# Designing a minibinder against a Variovorax DUF7710 domain

The target is a DUF7710 domain-containing protein from an unclassified Variovorax, or possibly one domain of it. Its site combines loops with short stretches of helix and strand, and faces mainly helices 2 and 3 of an 85-residue binder.

Target sequence: MDEAKEVWVFNGSRAKFPSAIFVAKENALEWIEKYRLTGILTKYPVGVSVYEWSIQSGNFQVRLERDSTPDFIGNFSSAAQEHMHFENGTTASAPT

Starting binder: GFERLLEAIMPLFRKYGIKEEEVEWLKMFLIANQPALESFTDSEEDKRKMREFLRFGFFHAGADVSDSEIASIVEEILELKKKYN

This is the structural model for those sequences.
């Protein structure tokens, strides 16, 4: 059930779909650097939706009927997911 | 409260050229992240966090918004938060 607990998903800056999924963050970083990619690398939980993960982690609370509709759940995105922005293979929002 | 703030932010996004389809998705994004949006203060640390918050949202909406525009939007949202607190 919990073999891989998280994956790293890459979306190019103009992509409508992810172009790569990695289990190991380091492999994603190497691939992005190798090809000088521009986009976002986002950590996703495996086996739980982002919607449910956000509720479980305290980053979202269901308050209205709208918050439980199929449309809301299926289009749910959380800014609390760990993510990194890249420009030409290097981070564009390096922390400090 | 929050619903008033949310409705005030939508025309702000349109002002920066964000397309209506993207604005509708961003509305859902803001609702999904209501605790974070409501918690931001006007501190420099929180402004930095707000820029990253919006950068993440705009990227996934497919909205082409520059870092300088994001910084301007942060300031305008903070003003709206004062108005609709």
């Amino acid at each position: 059930m919990d073999e891989a607990k998280e994956v790293w998903v890459f979306n190019g800056s103009r992509a409508k779909f992810p172009s790569a999924i990695f289990v190991a963050k380091e492999n994603a970083l190497e691939w992005i650097e190798k090809y000088r990619l521009t986009g976002i690398l986002t950590k996703y939980p495996v086996g739980v939706s982002v919607y449910e993960w956000s509720i479980q982690s305290g980053n979202f609370q269901v308050r209205l009927e709208r918050d439980s509709t199929p449309d809301f759940i299926g289009n749910f995105s959380s800014a609390a997911q760990e993510h990194m922005h890249f420009e030409n293979g290097t981070t564009a929002s390096a922390p400090t | 409260g929050f619903e008033r703030l949310l409705e005030a932010i939508m025309p702000l996004f349109r002002k920066y050229g964000i397309k209506e389809e993207e604005v509708e998705w961003l509305k859902m994004f803001l609702i999904a992240n209501q605790p974070a949006l409501e918690s931001f203060t006007d501190s420099e640390e929180d402004k930095r966090k707000m820029r990253e918050f919006l950068r993440f949202g705009f990227f996934h909406a497919g909205a082409d918004v520059s870092d300088s525009e994001i910084a301007s939007i942060v300031e305008e949202i903070l003003e709206l938060k004062k108005k609709y607190n």

All structures here are computed, and every verdict on binding rests on a predicted rating of the interface, not a measurement. Each mutant is built from and compared with the template, meaning the best design so far.

## Helix 2 and the target histidines

The first mutant is P35I/E52D. Binder Pro35 rests on target Asn59 and Phe60, while Glu52 only brushes target His85 and Ser93. It ranks higher and becomes the template. Ile35 keeps proline's partners, and Asp52 hydrogen bonds to target His83 and His85. The shorter acid may place its carboxylate better, though isoleucine could also help by steadying the helix.

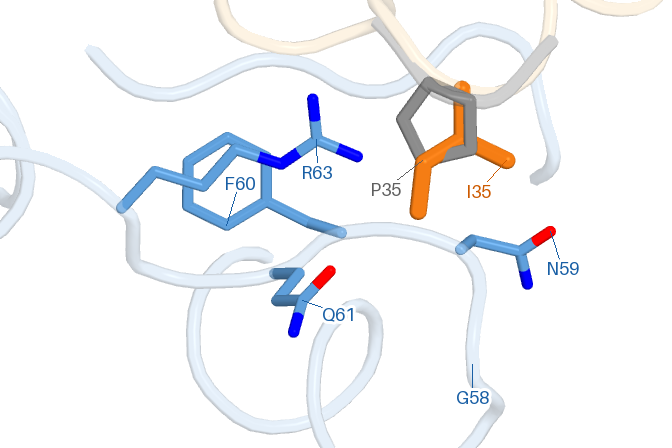
P35I near target Asn59 and Phe60, with the old side chain gray, the new one orange and target residues blue. Dashes in these pictures mark polar contacts in a single prediction; the description keeps to bonds found in a majority of the models.

In M28Q/A32G, the outgoing binder residues Met28 and Ala32 touch target Phe72 and Phe76, respectively. The ranking is essentially unchanged, so the template stays. Gln28 still reaches Phe72, while Gly32 merely grazes its surroundings. Apparently neither original side chain is indispensable.

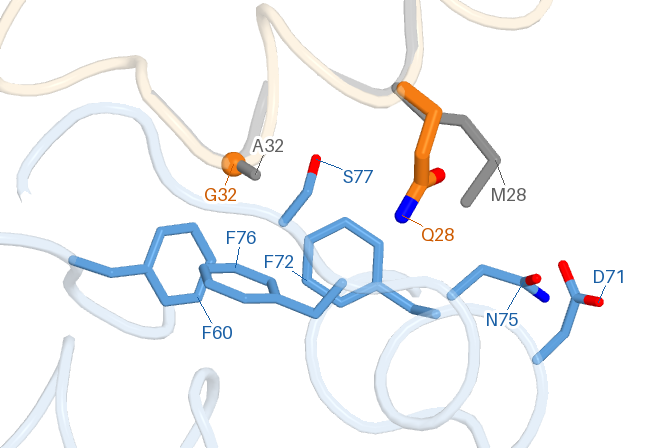
A32G and M28Q beside target Phe72, Asn75 and Phe76.

N33S/Q34L replaces binder Asn33, which hydrogen bonds to the backbone of target Ser77 and Ala79, and Gln34, which skims target Arg63. The pair is predicted to impair binding severely and is dropped. Leu34 leans on Arg63, but Ser33 makes neither hydrogen bond. Serine is probably too short, although leucine may share the blame.

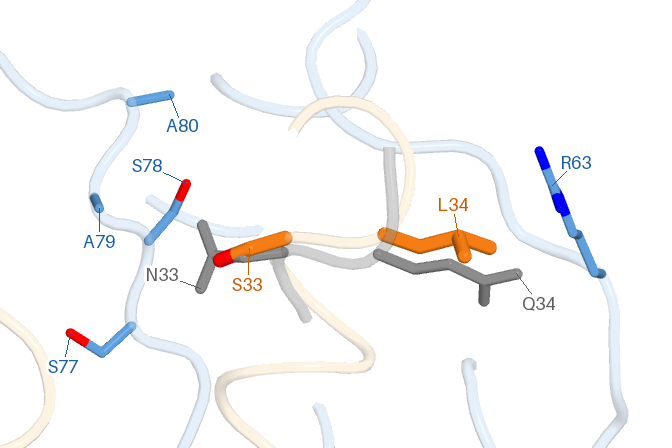
N33S and Q34L with target Arg63 and Ser77 to Ala80.

Q34D/D52T alters the same lightly engaged glutamine, plus the binder aspartate bonded to target His83 and His85. This mutant ranks lower and is set aside. Asp34 contacts target Phe60, while Thr52 bonds to neither histidine, a plausible source of the decline.

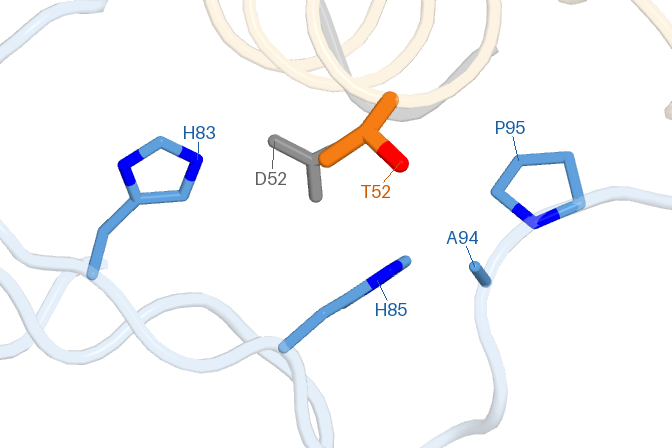
D52T near target His83, His85 and Pro95.

## The helix 3 face and the Ser77 loop

Next is F56L/I70F. Binder Phe56 lies against target Ile40, Ala79 and His83, and Ile70 in helix 4 has no lasting target contact. The predicted effect is neutral, and the template is kept. Leu56 covers the same residues and Phe70 just reaches target Pro95, suggesting that position 56 needs hydrophobic bulk more than a ring.

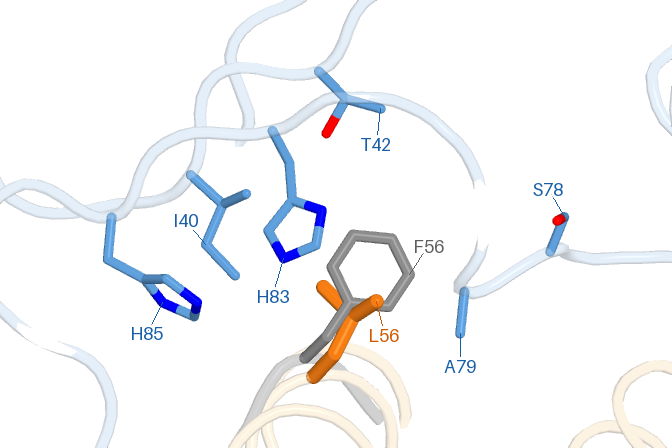
F56L among target Ile40, Ala79 and His83.

M28N/N33W swaps out the binder methionine on target Phe72 and the asparagine holding the Ser77 and Ala79 backbone. The predicted effect is negative, so neither is retained. Asn28 hardly reaches Phe72, and Trp33 lies across target Ser78 to Ala80 without the hydrogen bonds. Added surface seems not to make up for these losses.

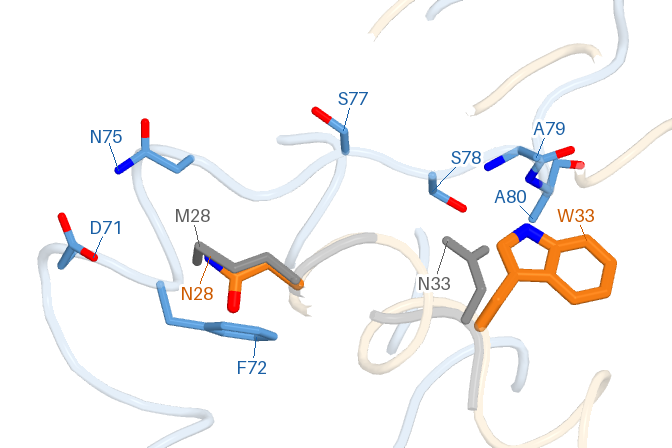
N33W and M28N with target Phe72 and Ser77 to Ala80.

For F29L/R55H, binder Phe29 starts out on target Ala79. Arg55 touches target His85 and Pro95 and bonds to the Ser93 backbone. The mutant ranks far lower and is discarded. His55 hydrogen bonds to His85, Leu29 shifts to target Ser77 and Ser78, and binder Asn33 loses both backbone bonds. Perhaps the phenylalanine helps hold that loop against Asn33.

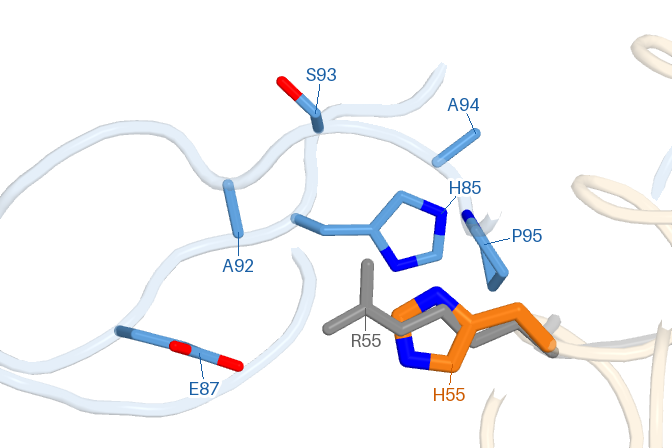
R55H beside target His85, Ser93 and Pro95.

## Around target Arg63 and Phe72

Q34R/R55H pairs that same substitution of the arginine on target His85 and Pro95 with a change to the glutamine skimming target Arg63. It is predicted to improve binding, and both substitutions enter the template. Binder Arg34 lies along target Phe60 and Arg63, bonds to the Gln61 backbone and forms a salt bridge with target Asp67. These gains apparently outweigh repulsion from target Arg63 and Arg66. His55 again bonds to His85, and its presence here points to F29L as the previous mutant's main problem.

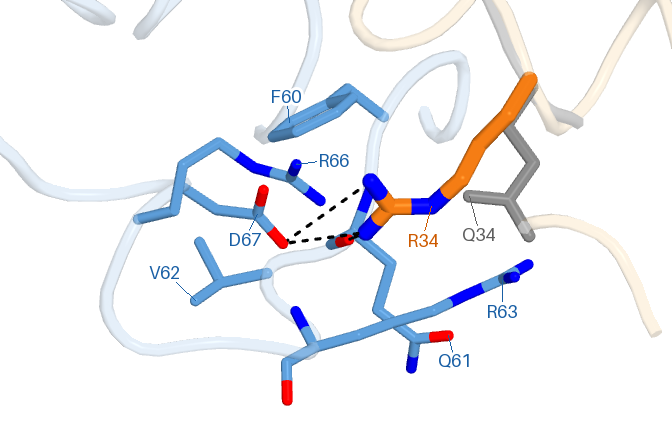
Q34R among target Phe60, Gln61, Arg63, Arg66 and Asp67.

M28I/F53V changes binder Met28, on target Phe72, and Phe53, on target Ala79. The predicted effect is positive, making this the new template. Ile28 touches both Phe72 and target Asn75, Val53 keeps Ala79, and binder Trp25 gains a bond to the Asn75 backbone. More compact side chains may let the helices settle better, but their contributions cannot be separated.

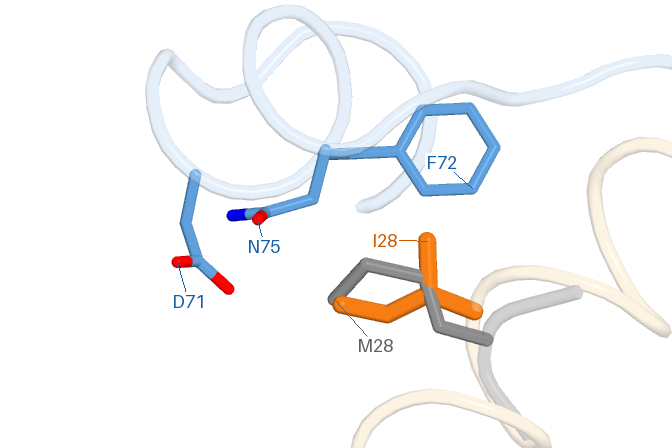
M28I next to target Asp71, Phe72 and Asn75.

With A32V/V53Y, the binder gives up an alanine on target Phe76 and a valine on target Ala79. It ranks lower, leaving the template in place. Val32 touches target Phe72 and Phe76 to Ser78, while Tyr53 still meets only Ala79. Binder Trp25 loses its bond to target Asn75, and Glu3 its salt bridge to target Arg66, so the extra bulk may displace the binder.

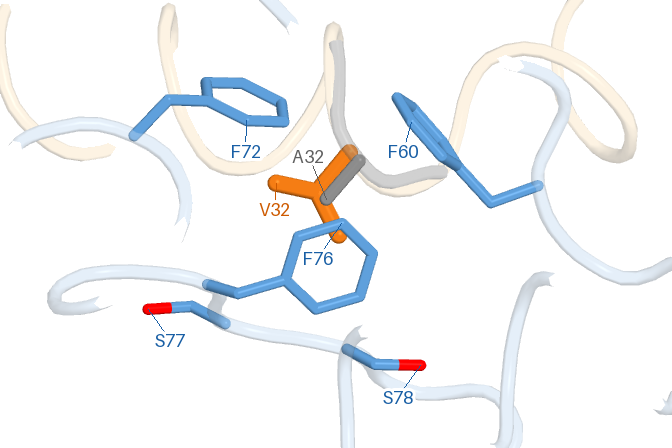
A32V facing target Phe72, Phe76, Ser77 and Ser78.

N33H/I35N replaces the binder asparagine bonded to target Ser77 and Ala79, and the isoleucine on target Asn59 and Phe60. It ranks about level and is not carried forward. His33 preserves the Ala79 backbone bond, which serine and tryptophan did not. Asn35 bonds to target Gln61 and the Asn59 backbone, so polar contacts can seemingly stand in for packing there.

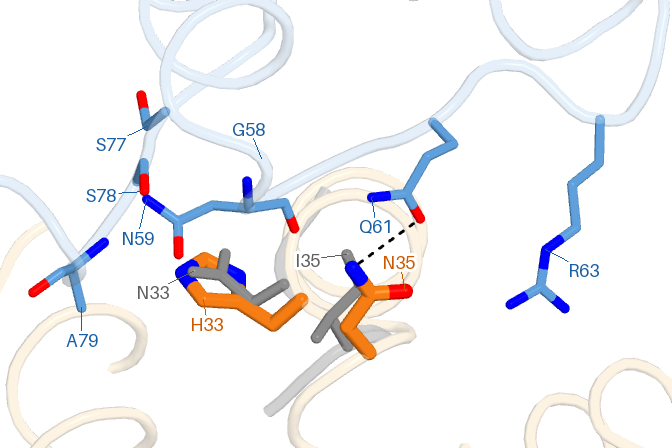
I35N and N33H with target Asn59, Gln61, Ser78 and Ala79.

I31L/R34Y involves binder Ile31, which contacts target Arg66 and Phe72, and Arg34, with its contacts from target Phe60 to Asp67. These substitutions are predicted to impair binding and are left out. Leu31 keeps both partners. Tyr34 retains the packing and the Gln61 bond but cannot form the Asp67 salt bridge, which is the likeliest cost.

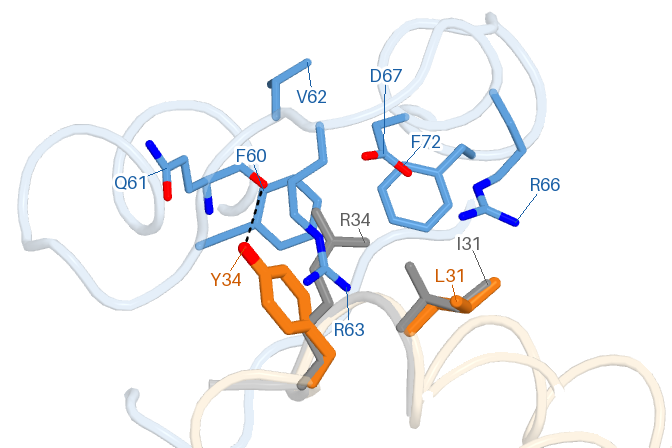
R34Y and I31L near target Phe60, Arg63, Asp67 and Phe72.

## The Ile40 patch, Ala79 and Arg66

In F29I/F59M, binder Phe29 begins on target Ser77, and Phe59 spans target Asn11, Gly12, Ser13, Gly39 and Ile40. The predicted effect is strongly negative, and the template stands. Met59 loses Asn11 and Gly12, perhaps because a flat ring covers this glycine-rich surface better. Ile29 still touches Ser77, but binder Asn33 loses its bond there, echoing F29L. Either substitution could be responsible.

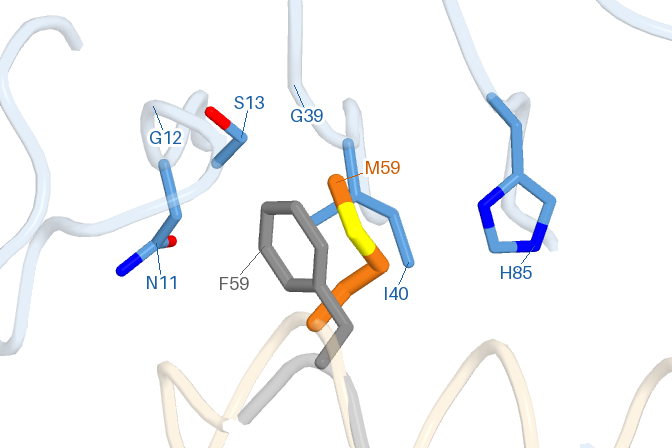
F59M over target Asn11, Gly12, Ser13, Gly39 and Ile40.

E3P/V53E removes helix 1's salt bridge partner for target Arg66, along with the binder valine on target Ala79. This one ranks lower and goes no further. Pro3 makes no persistent contact, and Glu53 puts a charge against a nonpolar alanine. Both changes are plausible costs.

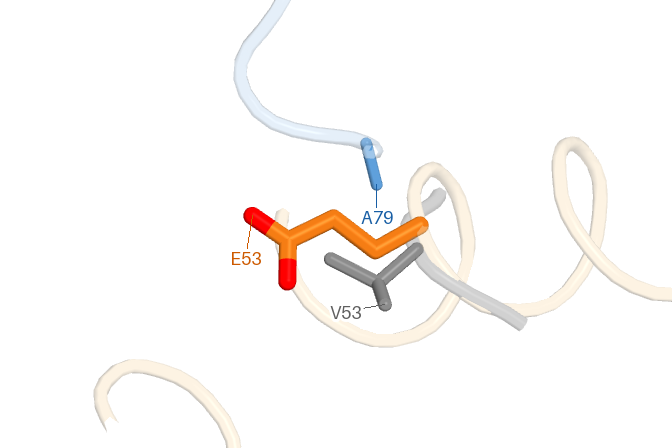
V53E beside target Ala79.

I31R/V53F changes the binder isoleucine on target Arg66 and Phe72 and returns the valine on Ala79 to phenylalanine. Predicted binding is greatly impaired, and the mutant is rejected. Arg31 keeps both contacts but brings a positive charge close to Arg66, while Phe53 gains no new partner. Repulsion probably compounds the cost of a larger residue at 53.

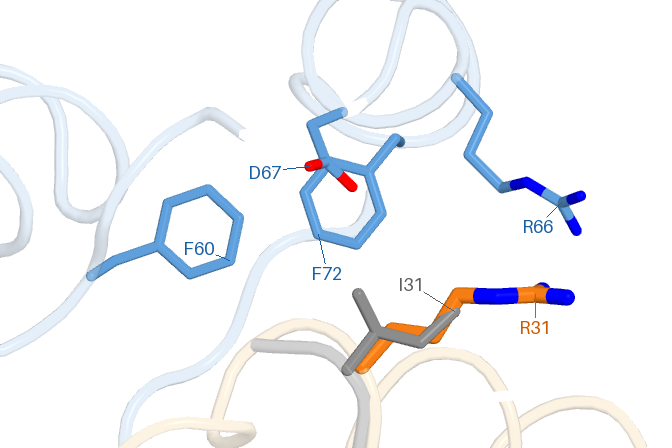
I31R near target Arg66, Asp67 and Phe72.

## Target Asn75 and Phe76

W25H/A32Y replaces binder Trp25, which touches target Asn75 and Ser77 and bonds to the Asn75 backbone, and Ala32, on target Phe76. The predicted effect is negative, so the template is unchanged. Tyr32 bonds to the backbone of target Phe72 and Asn75, but His25 disengages and binder Ile28 loses both those residues. Tyrosine may gain its contacts by crowding out its neighbors.

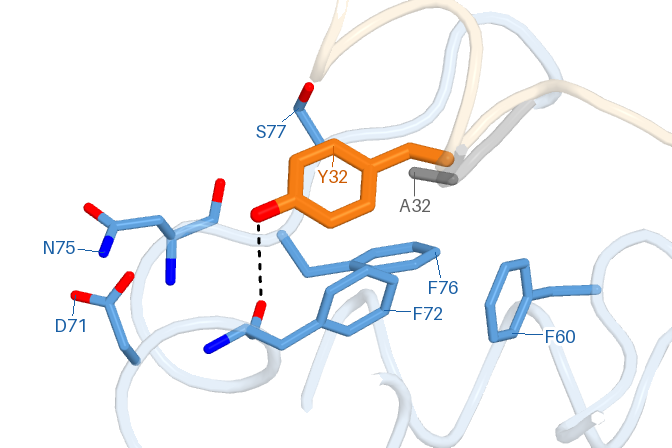
A32Y among target Phe72, Asn75, Phe76 and Ser77.

A32K/D52S changes that alanine on target Phe76 again, together with the binder aspartate bridging target His83 and His85. It ranks much lower and is not adopted. Lys32 reaches target Phe72 and bonds to the Asn75 backbone, while binder Trp25 loses its own bond there. Ser52 holds only His83. Crowding at 32 and a weakened histidine bridge would both fit the earlier mutants.

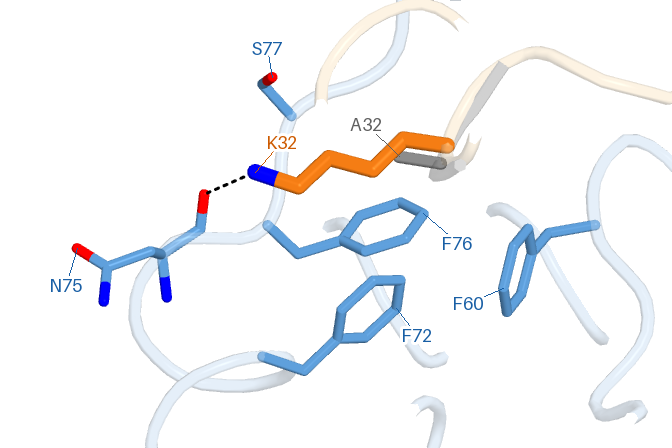
A32K facing target Phe72, Asn75 and Phe76.

## What this target wants from a binder

The best design is the template reached with M28I/F53V. It carries M28I/Q34R/P35I/E52D/F53V/R55H, ranks far higher than the start and has a confidently predicted interface.

Final binder: GFERLLEAIMPLFRKYGIKEEEVEWLKIFLIANRIALESFTDSEEDKRKMRDVLHFGFFHAGADVSDSEIASIVEEILELKKKYN

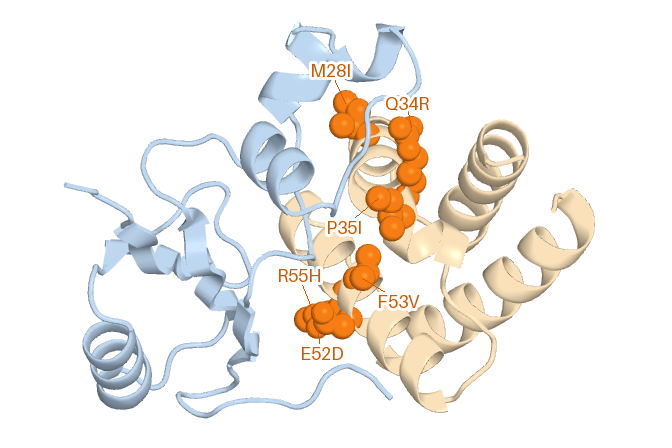
The final complex, with the target pale blue, the binder pale orange and side chains that differ from the start as orange spheres.

Substitutions were always paired, so preferences at single positions are inferences. On binder helix 2, the predictions favor Trp25 and Phe29 along the target's Asn75 to Ser77 stretch, isoleucines at 28 and 31 against target Phe72, and a small residue at 32. Position 33 needs a side chain that can bond to the target's Ala79 backbone, such as asparagine or histidine. Arginine at 34 reaches target Asp67, while 35 appears to accept isoleucine or asparagine.

On helix 3, they favor Asp52 bridging target His83 and His85, a compact hydrophobe at 53, phenylalanine or leucine at 56, and Phe59 over the target's Gly12 and Ile40 patch. Histidine is accommodated at 55, and Glu3 on helix 1 pairs with target Arg66.

The predictions argue against enlarging binder position 32, putting a positive charge at 31, placing a ring or an acid at 53, and replacing Phe29 with an aliphatic residue. Above all, they disfavor giving up the polar anchors at 33, 34 and 52, even when the new side chain adds contacts elsewhere.